# Minibinder design review: a polymer-forming cytoskeletal protein

The target was a polymer-forming cytoskeletal protein from Desulfuromonadales.

Target sequence: MGRKEKKSSPKDTSIQSGEIRAFLGEGSKFEGTLVFDDIVRMDGHFQGSVTSTDTLIAGHSAQIQADIKVGTLILSGSFKGTIEARNKVELRAPAVVEGTIQTPVLVVEEGVVLNSSITMPTGQADFAGTAGATE

Starting binder sequence: SPVVTLRLGNIRFSVTFYGVEPGVSEEELEREAVRNYIYVFFGIPPEEVPEEVVDEYLRRARQ

Predicted complex (target, then binder):
């Protein structure tokens, strides 16, 4: 009973394989939380959540699976998850975006693959009005 | 689930590890968190990060 053991361990050697990076063993994973208040650039792989009052720049090499709450997002990489931006989302080629985007301003360059639901919340131009009439 | 928080400049980077085997030390988790930090921000795969670079970032994070 209580057999939930704990015997499968990430051997140190498994970290060197170039696959999902964890010494945690099979079925293990990690999730990150990133908080900052300036302009930050991300060029790697991230899974988790991002919170900032300012700008996240995700370069073309970035692969992100996250819930993002920022002031501004500038994204050229791959994204899956939710984006909430208080000021602006700018998608630059060759970005591939899947999931949901909530932002008052959305800029999309030619060549972006966008497969997302979009909500543009403002006091008067609430995007939710596309499902119903604005008042 | 263990949580490692790194503070590097104006960035707070927290990693929650799931499924960690007993006997994995806090130091090992901190080092892995640093490798993931470097991966996230610089795109260098964790297995390619030199140990001395991990040492340096971990030292900075402890300040």
């Amino acid at each position: 009973m209580g057999r939930k053991e704990k015997k499968s361990s990430p051997k140190d050697t498994s970290i060197q394989s170039g696959e999902i990076r964890a010494f945690l063993g099979e079925g293990s994973k990690f999730e990150g939380t990133l908080v900052f208040d300036d302009i930050v650039r991300m060029d790697g792989h991230f899974q988790g959540s991002v919170t900032s009052t300012d700008t996240l720049i995700a370069g073309h090499s970035a692969q992100i699976q996250a819930d993002i709450k920022v002031g501004t997002l500038i994204l050229s990489g791959s994204f899956k998850g939710t984006i909430e931006a208080r000021n602006k989302v700018e998608l630059r080629a060759p970005a591939v975006v899947e999931g949901t985007i909530q932002t008052p301003v959305l800029v999309v360059e030619e060549g972006v693959v966008l497969n997302s639901s979009i909500t543009m919340p403002t006091g008067q131009a609430d995007f939710a009005g596309t499902a119903g009439a604005t008042e | 689930s263990p949580v490692v928080t790194l503070r590097l400049g104006n960035i707070r980077f927290s990693v929650t590890f799931y499924g960690v085997e007993p006997g994995v030390s806090e130091e090992e988790l901190e080092r892995e968190a640093v490798r993931n930090y470097i991966y996230v921000f610089f795109g260098i795969p964790p297995e390619e990060v030199p140990e001395e670079v991990v040492d340096e970032y971990l030292r900075r994070a402890r300040q």

All structures and binding effects described here were predicted by computation, and none was measured.

## 1. Phe13→Trp

Phe13, on the binder's second strand, rested against target Phe46. Swapping it for tryptophan was predicted to weaken binding, so the starting design remained the parent. Trp13 reached target Leu34 as well as Phe46, but binder Pro46 lost its contact with target Arg21. The larger ring may have fitted only at some cost to the rest of the interface.

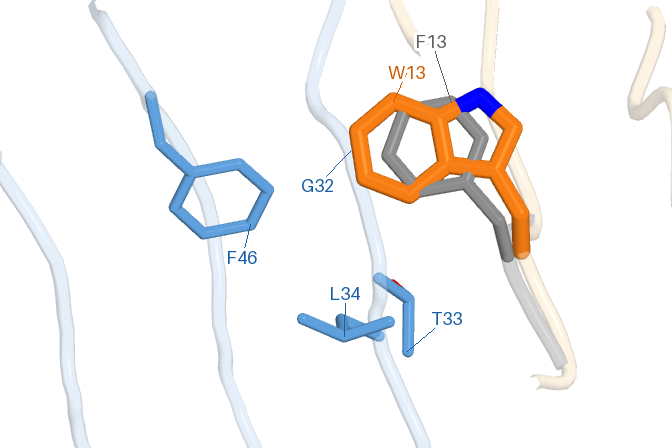
Phe13→Trp beside target Leu34 and Phe46, with the old binder laid onto the new pose, the old side chain in gray, the new one in orange and target residues in blue. Each close-up shows one of several predicted models, with close polar atoms joined by dashes; the text counts only contacts that most of the models share.

## 2. Pro46→Gln

Binder Pro46 sat in a loop and leaned on target Arg21. With glutamine there, the modelled interaction was essentially unchanged, and the swap was not kept. Gln46 made no lasting contact with the target, which suggested that the proline's contact contributed little.

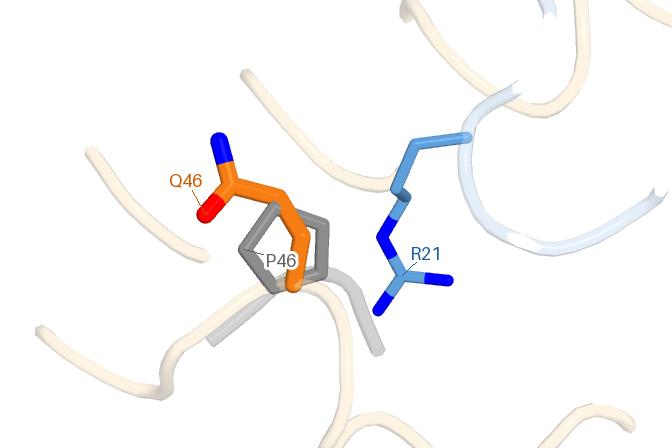
Pro46→Gln near target Arg21.

## 3. Val20→Arg, Val24→Ile and Tyr39→Arg

In a binder loop, Val20 grazed target Leu24 and Val24 lay against target Phe23, while Tyr39 on the first helix met target His45. The triple mutant was predicted to bind far more weakly and was dropped. It could not be placed reliably on the target. Bringing charged arginines toward a largely nonpolar surface was a plausible cause, but no swap could be blamed individually.

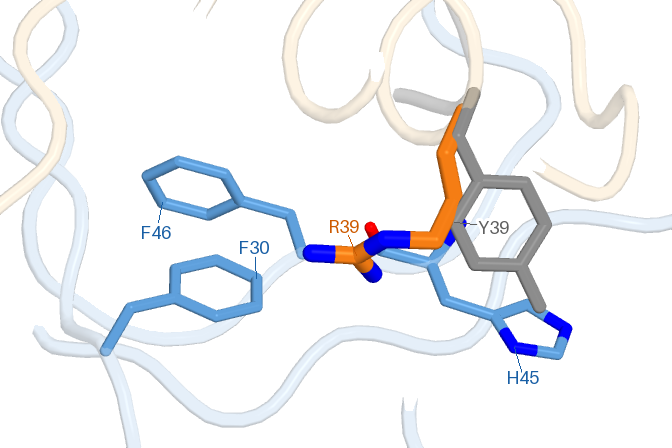
Tyr39→Arg near target Phe30, His45 and Phe46, with the mutant laid onto the parent's pose.

## 4. Tyr39→Trp

This mutant changed only binder Tyr39, the helix residue lying against target His45. The modelled interaction got stronger, and the mutant became the parent. Trp39 kept the His45 contact and also reached target Phe30, while binder Glu21 gained a contact with target Gly25. In this background, the broader ring probably covered more of the target's aromatic surface.

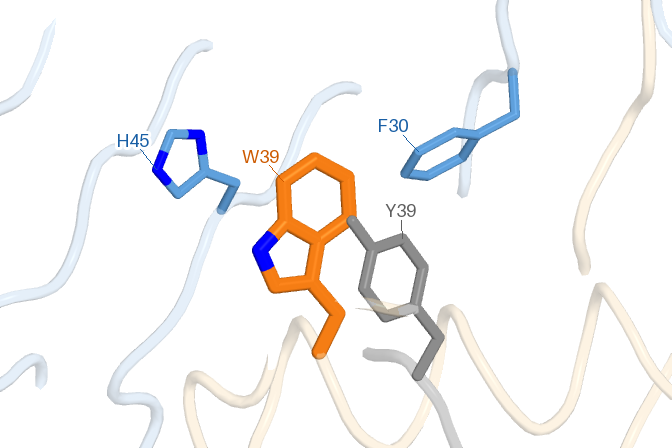
Tyr39→Trp with target Phe30 and His45.

## 5. Ser14→Glu

Ser14, on the binder's second strand, shared a backbone hydrogen bond with target Thr33. Glutamate left predicted binding about where it was, and the parent kept its serine. The bond persisted, as might be expected of one that used no side-chain atoms. Elsewhere, binder Phe13 gained a contact with target Leu34, and binder Glu21 lost a backbone hydrogen bond to target Phe23.

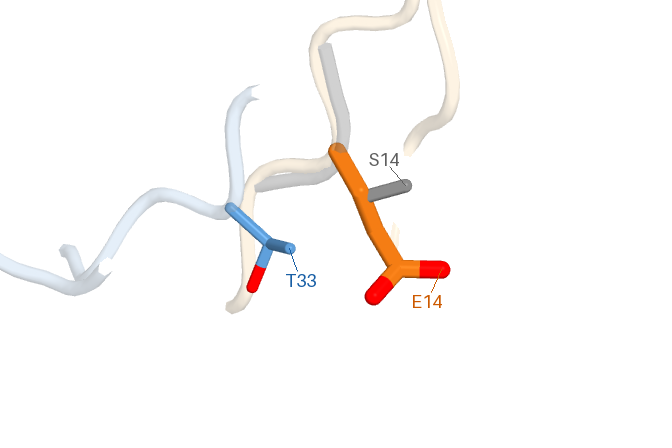
Ser14→Glu beside target Thr33.

## 6. Phe41→His

Phe41, on the binder's first helix, nestled against target Leu34 and Val40 and made a backbone hydrogen bond with target Asp43. Histidine was predicted to weaken binding sharply, so the parent stood. No dependable bound structure emerged. Although aromatic, histidine is smaller and more polar than phenylalanine, and it probably suited these hydrophobic neighbors poorly.

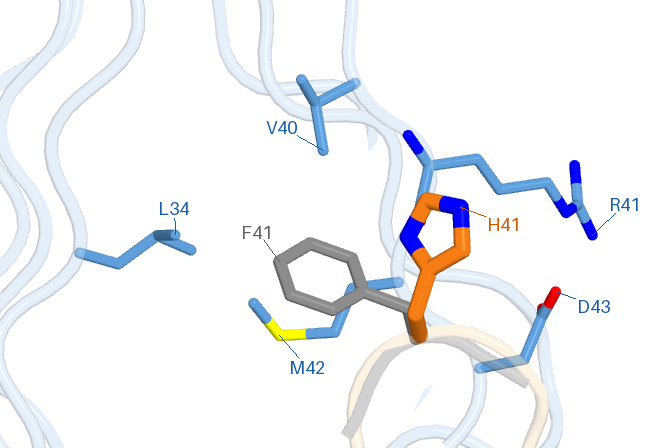
Phe41→His among target Leu34, Val40, Met42 and Asp43, with the mutant laid onto the parent's pose.

## 7. Arg35→Lys

Arg35, also on the binder's first helix, only brushed target Ile20. The modelled interaction got weaker with lysine, and arginine was retained. Lys35 kept the positive charge but had no consistent partner on the target. The loss of so marginal a contact did not readily explain the result.

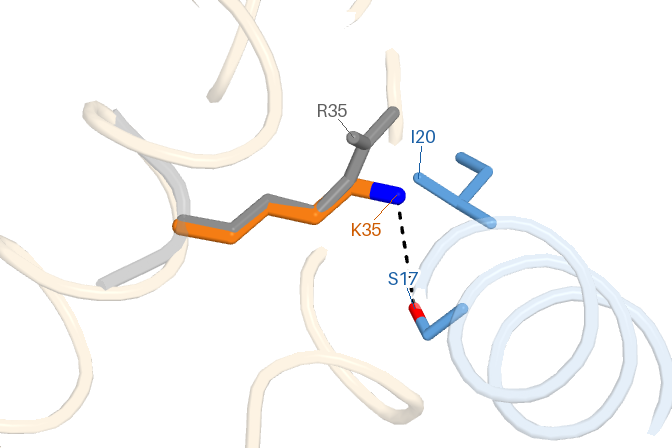
Arg35→Lys near target Ser17 and Ile20, with the old binder laid onto the new pose.

## 8. Tyr18→Val

Binder Tyr18, on the second strand, paired its backbone with target Lys29, lay against that residue and hydrogen-bonded to target Glu31. Valine weakened predicted binding and was not carried forward. The binder shifted, and those contacts gave way to a backbone hydrogen bond to target Ser28. Binder Glu21 also lost its hold on target Phe23 and Gly25. Tyrosine's reach and hydroxyl group, both absent from valine, probably helped position this end of the strand.

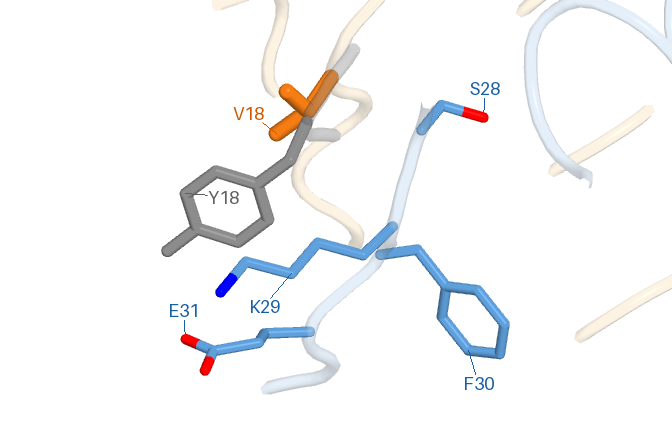
Tyr18→Val with target Ser28, Lys29, Phe30 and Glu31.

## 9. Val24→Glu

The binder's loop residue Val24 touched the ring of target Phe23. Putting glutamate in its place made the modelled interaction weaker, leaving the parent as it was. Glu24 found no stable contact, binder Glu21 lost its contacts with target Phe23 and Gly25, and the salt bridge between binder Glu32 and target Arg21 disappeared. A charge beside the nonpolar ring may have unsettled the whole loop.

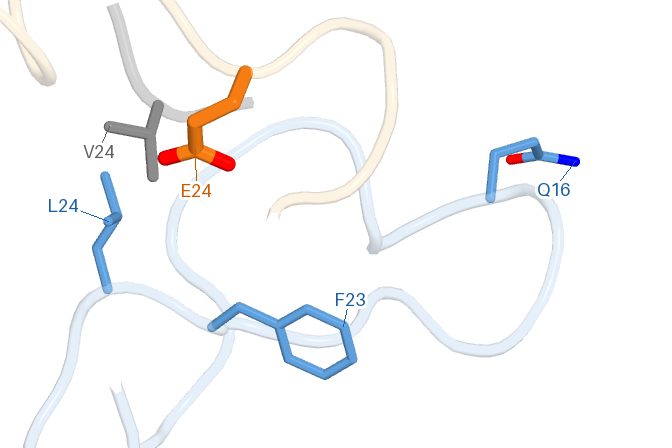
Val24→Glu near target Gln16, Phe23 and Leu24.

## 10. Phe41→Lys

Lysine replaced binder Phe41, whose ring met target Leu34 and Val40 and whose backbone bonded to target Asp43. Predicted binding became far weaker, and the swap was discarded. The mutant had no reliable position on the target. As with histidine, the likely problem was a polar group, here a charged one, where a hydrophobic ring had been.

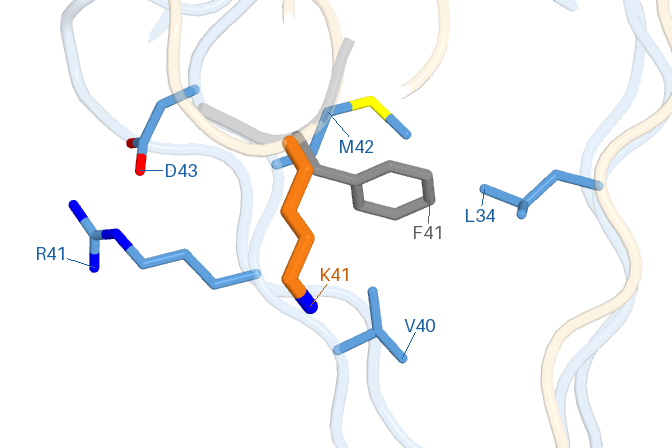
Phe41→Lys among target Leu34, Val40, Met42 and Asp43, with the mutant laid onto the parent's pose.

## 11. Phe13→Met, Ser14→Glu and Asn36→Ala

On the binder's strand, Phe13 touched target Phe46 and Ser14 paired with target Thr33, while Asn36 on the helix lay against target Phe30. Together the swaps were predicted to strengthen binding, and all three passed into the new parent.

The binder settled into a different position. Met13 now met target Leu34, Glu14 kept the backbone bond, and Ala36 still touched target Phe30. Binder Phe41 gained a contact with target Met42, whereas binder Glu21 let go of target Phe23 and Gly25. A flexible methionine and a small, helix-favoring alanine may have allowed a closer fit. Their effects were not separated, and Ser14→Glu alone had been neutral.

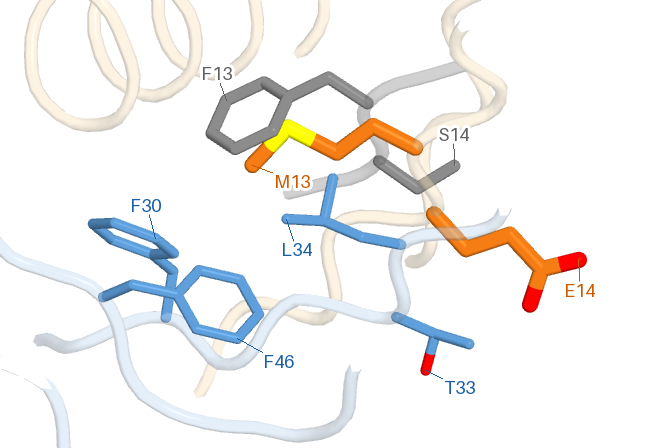
Phe13→Met and Ser14→Glu with target Phe30, Thr33, Leu34 and Phe46.

## 12. Phe17→Ala

Phe17, on the binder's second strand, pressed against target Leu24 and Phe30. Trimming it to alanine made the modelled interaction much weaker, so phenylalanine stayed. Ala17 had no persistent target contact, and binder Phe41 lost its backbone bond to target Asp43. Removing the ring probably left a gap in the hydrophobic center of the interface.

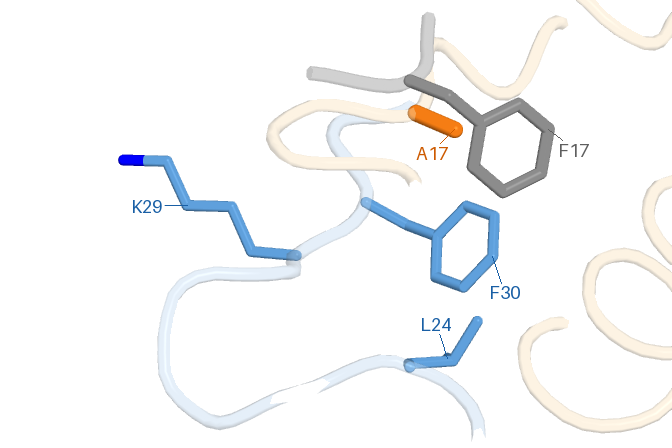
Phe17→Ala near target Leu24, Lys29 and Phe30.

## 13. Trp39→Tyr

Binder Trp39, which spanned target Phe30 and His45, was returned to tyrosine. Predicted binding hardly changed, and the parent kept tryptophan. Tyr39 touched only His45. The advantage of tryptophan in mutant 4 therefore seemed to depend on its surroundings, and the swaps of mutant 11 may have made the extra contact less important.

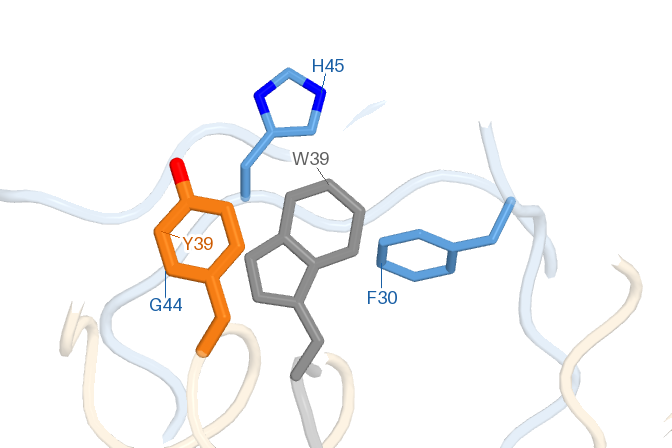
Trp39→Tyr with target Phe30, Gly44 and His45.

## 14. Arg12→Val, Glu14→Pro and Phe41→Asn

Binder Arg12 and Glu14 made backbone hydrogen bonds with target Val35 and Thr33, respectively. Binder Phe41 sat among target Leu34, Val40 and Met42 and bonded to the backbone of Asp43. The combination was predicted to weaken binding greatly and was set aside. No trustworthy complex was obtained. Proline lacks the amide hydrogen used in strand pairing, and asparagine put another polar group at position 41, so either could have contributed.

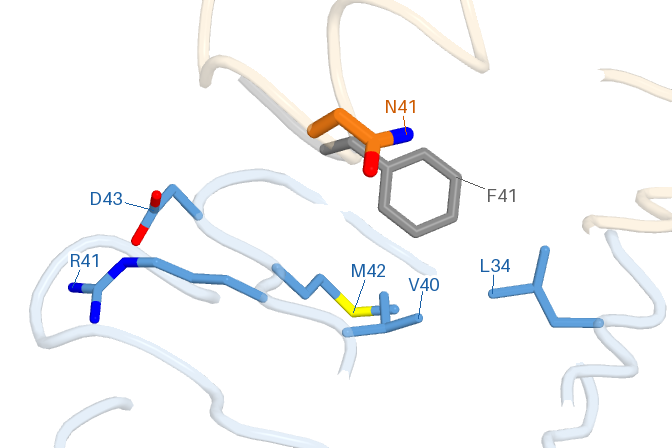
Phe41→Asn among target Leu34, Val40, Met42 and Asp43, with the mutant laid onto the parent's pose.

## 15. Met13→Asn, Thr16→His and Phe41→Arg

Binder Met13 touched target Leu34, binder Thr16 paired with the backbone of target Glu31, and binder Phe41 covered target Leu34, Val40 and Met42. The modelled interaction got far weaker, and none of the swaps was kept. The bound arrangement was too uncertain to show contacts. Making both hydrophobic partners of Leu34 polar was a likely cause, though the swaps were not tested separately.

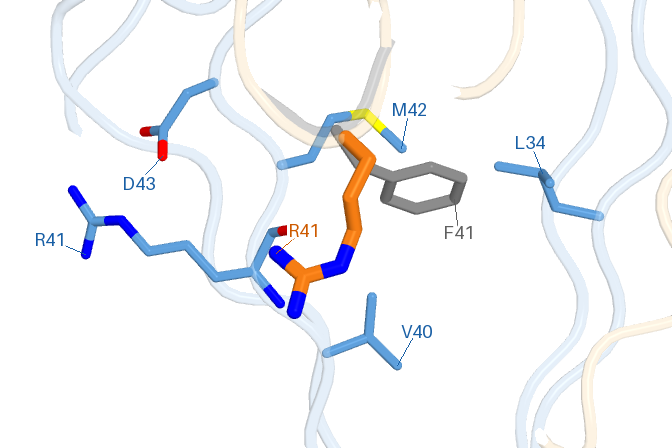
Phe41→Arg among target Leu34, Val40, Arg41 and Met42, with the mutant laid onto the parent's pose.

## 16. Arg35→Ile

In this parent, binder Arg35 lay close to target Arg21, another positive charge. Isoleucine was predicted to strengthen binding, and this mutant took over as parent. Ile35 formed no lasting target contact, so the gain probably came from relieving repulsion. That reading was compatible with mutant 7, where lysine had kept the charge and brought no benefit.

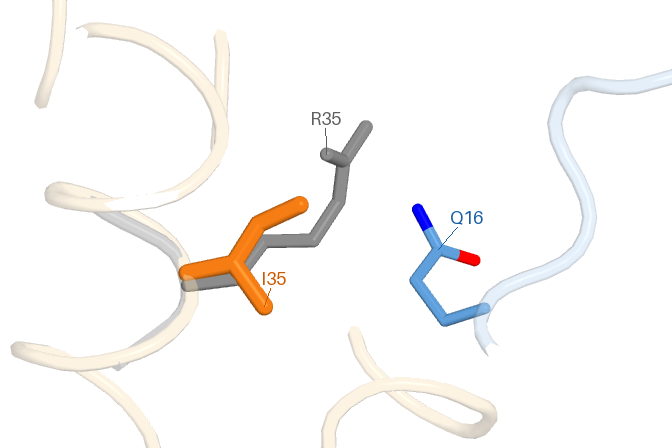
Arg35→Ile near target Gln16, with the old binder laid onto the new pose.

## 17. Met13→Glu

Met13, on the binder's second strand, rested on target Leu34. With glutamate, the modelled interaction became much weaker, and methionine was retained. The mutant could not be positioned with any certainty. Burying a carboxylate against leucine was probably costly, whereas the same residue was tolerated at position 14, where a strand's alternating side chains would point it the other way.

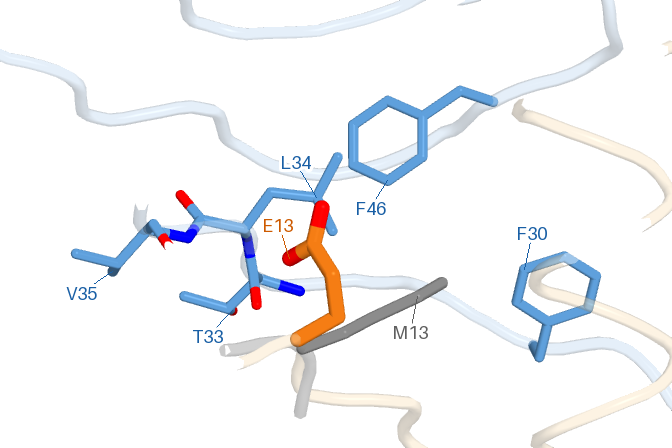
Met13→Glu near target Phe30, Leu34 and Phe46, with the mutant laid onto the parent's pose.

## The resulting design

Mutant 16 was the best overall, with a confidently modelled interface and far stronger predicted binding than the start. It carried Phe13→Met, Ser14→Glu, Arg35→Ile, Asn36→Ala and Tyr39→Trp.

Final binder sequence: SPVVTLRLGNIRMEVTFYGVEPGVSEEELEREAVIAYIWVFFGIPPEEVPEEVVDEYLRRARQ

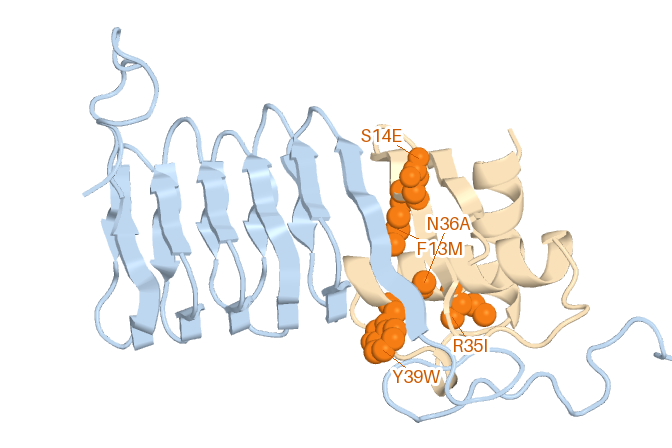
The whole final complex, with the target in pale blue, the binder in pale orange and the side chains that differ from the start as orange spheres.

## What this target wants from a binder

The predictions favored a binder strand paired with the target's, with binder positions 12, 14, 16 and 18 bonding through the backbone to target Val35, Thr33, Glu31 and Lys29. Position 14 accepted serine or glutamate, while position 18 did better with tyrosine than with valine.

They also favored hydrophobic cover for target Phe23, Phe30, Leu34, Val40, Met42 and Phe46. Binder Phe17 and Phe41 were the clearest anchors, and position 13 suited methionine or phenylalanine, with tryptophan apparently too bulky. Position 39 took tryptophan or, in the later background, tyrosine about equally well. Binder Ile11, Val15 and Val40 also lay on this surface but were never varied, and Ala36 was introduced only alongside other swaps.

The predictions argued against polar or charged residues at binder position 41, glutamate at 13 or 24, and removing the ring at 17. Near target Arg21, they preferred uncharged isoleucine to a positive side chain at binder position 35. Proline in the pairing strand also looked risky, although that evidence came only from a combined mutant.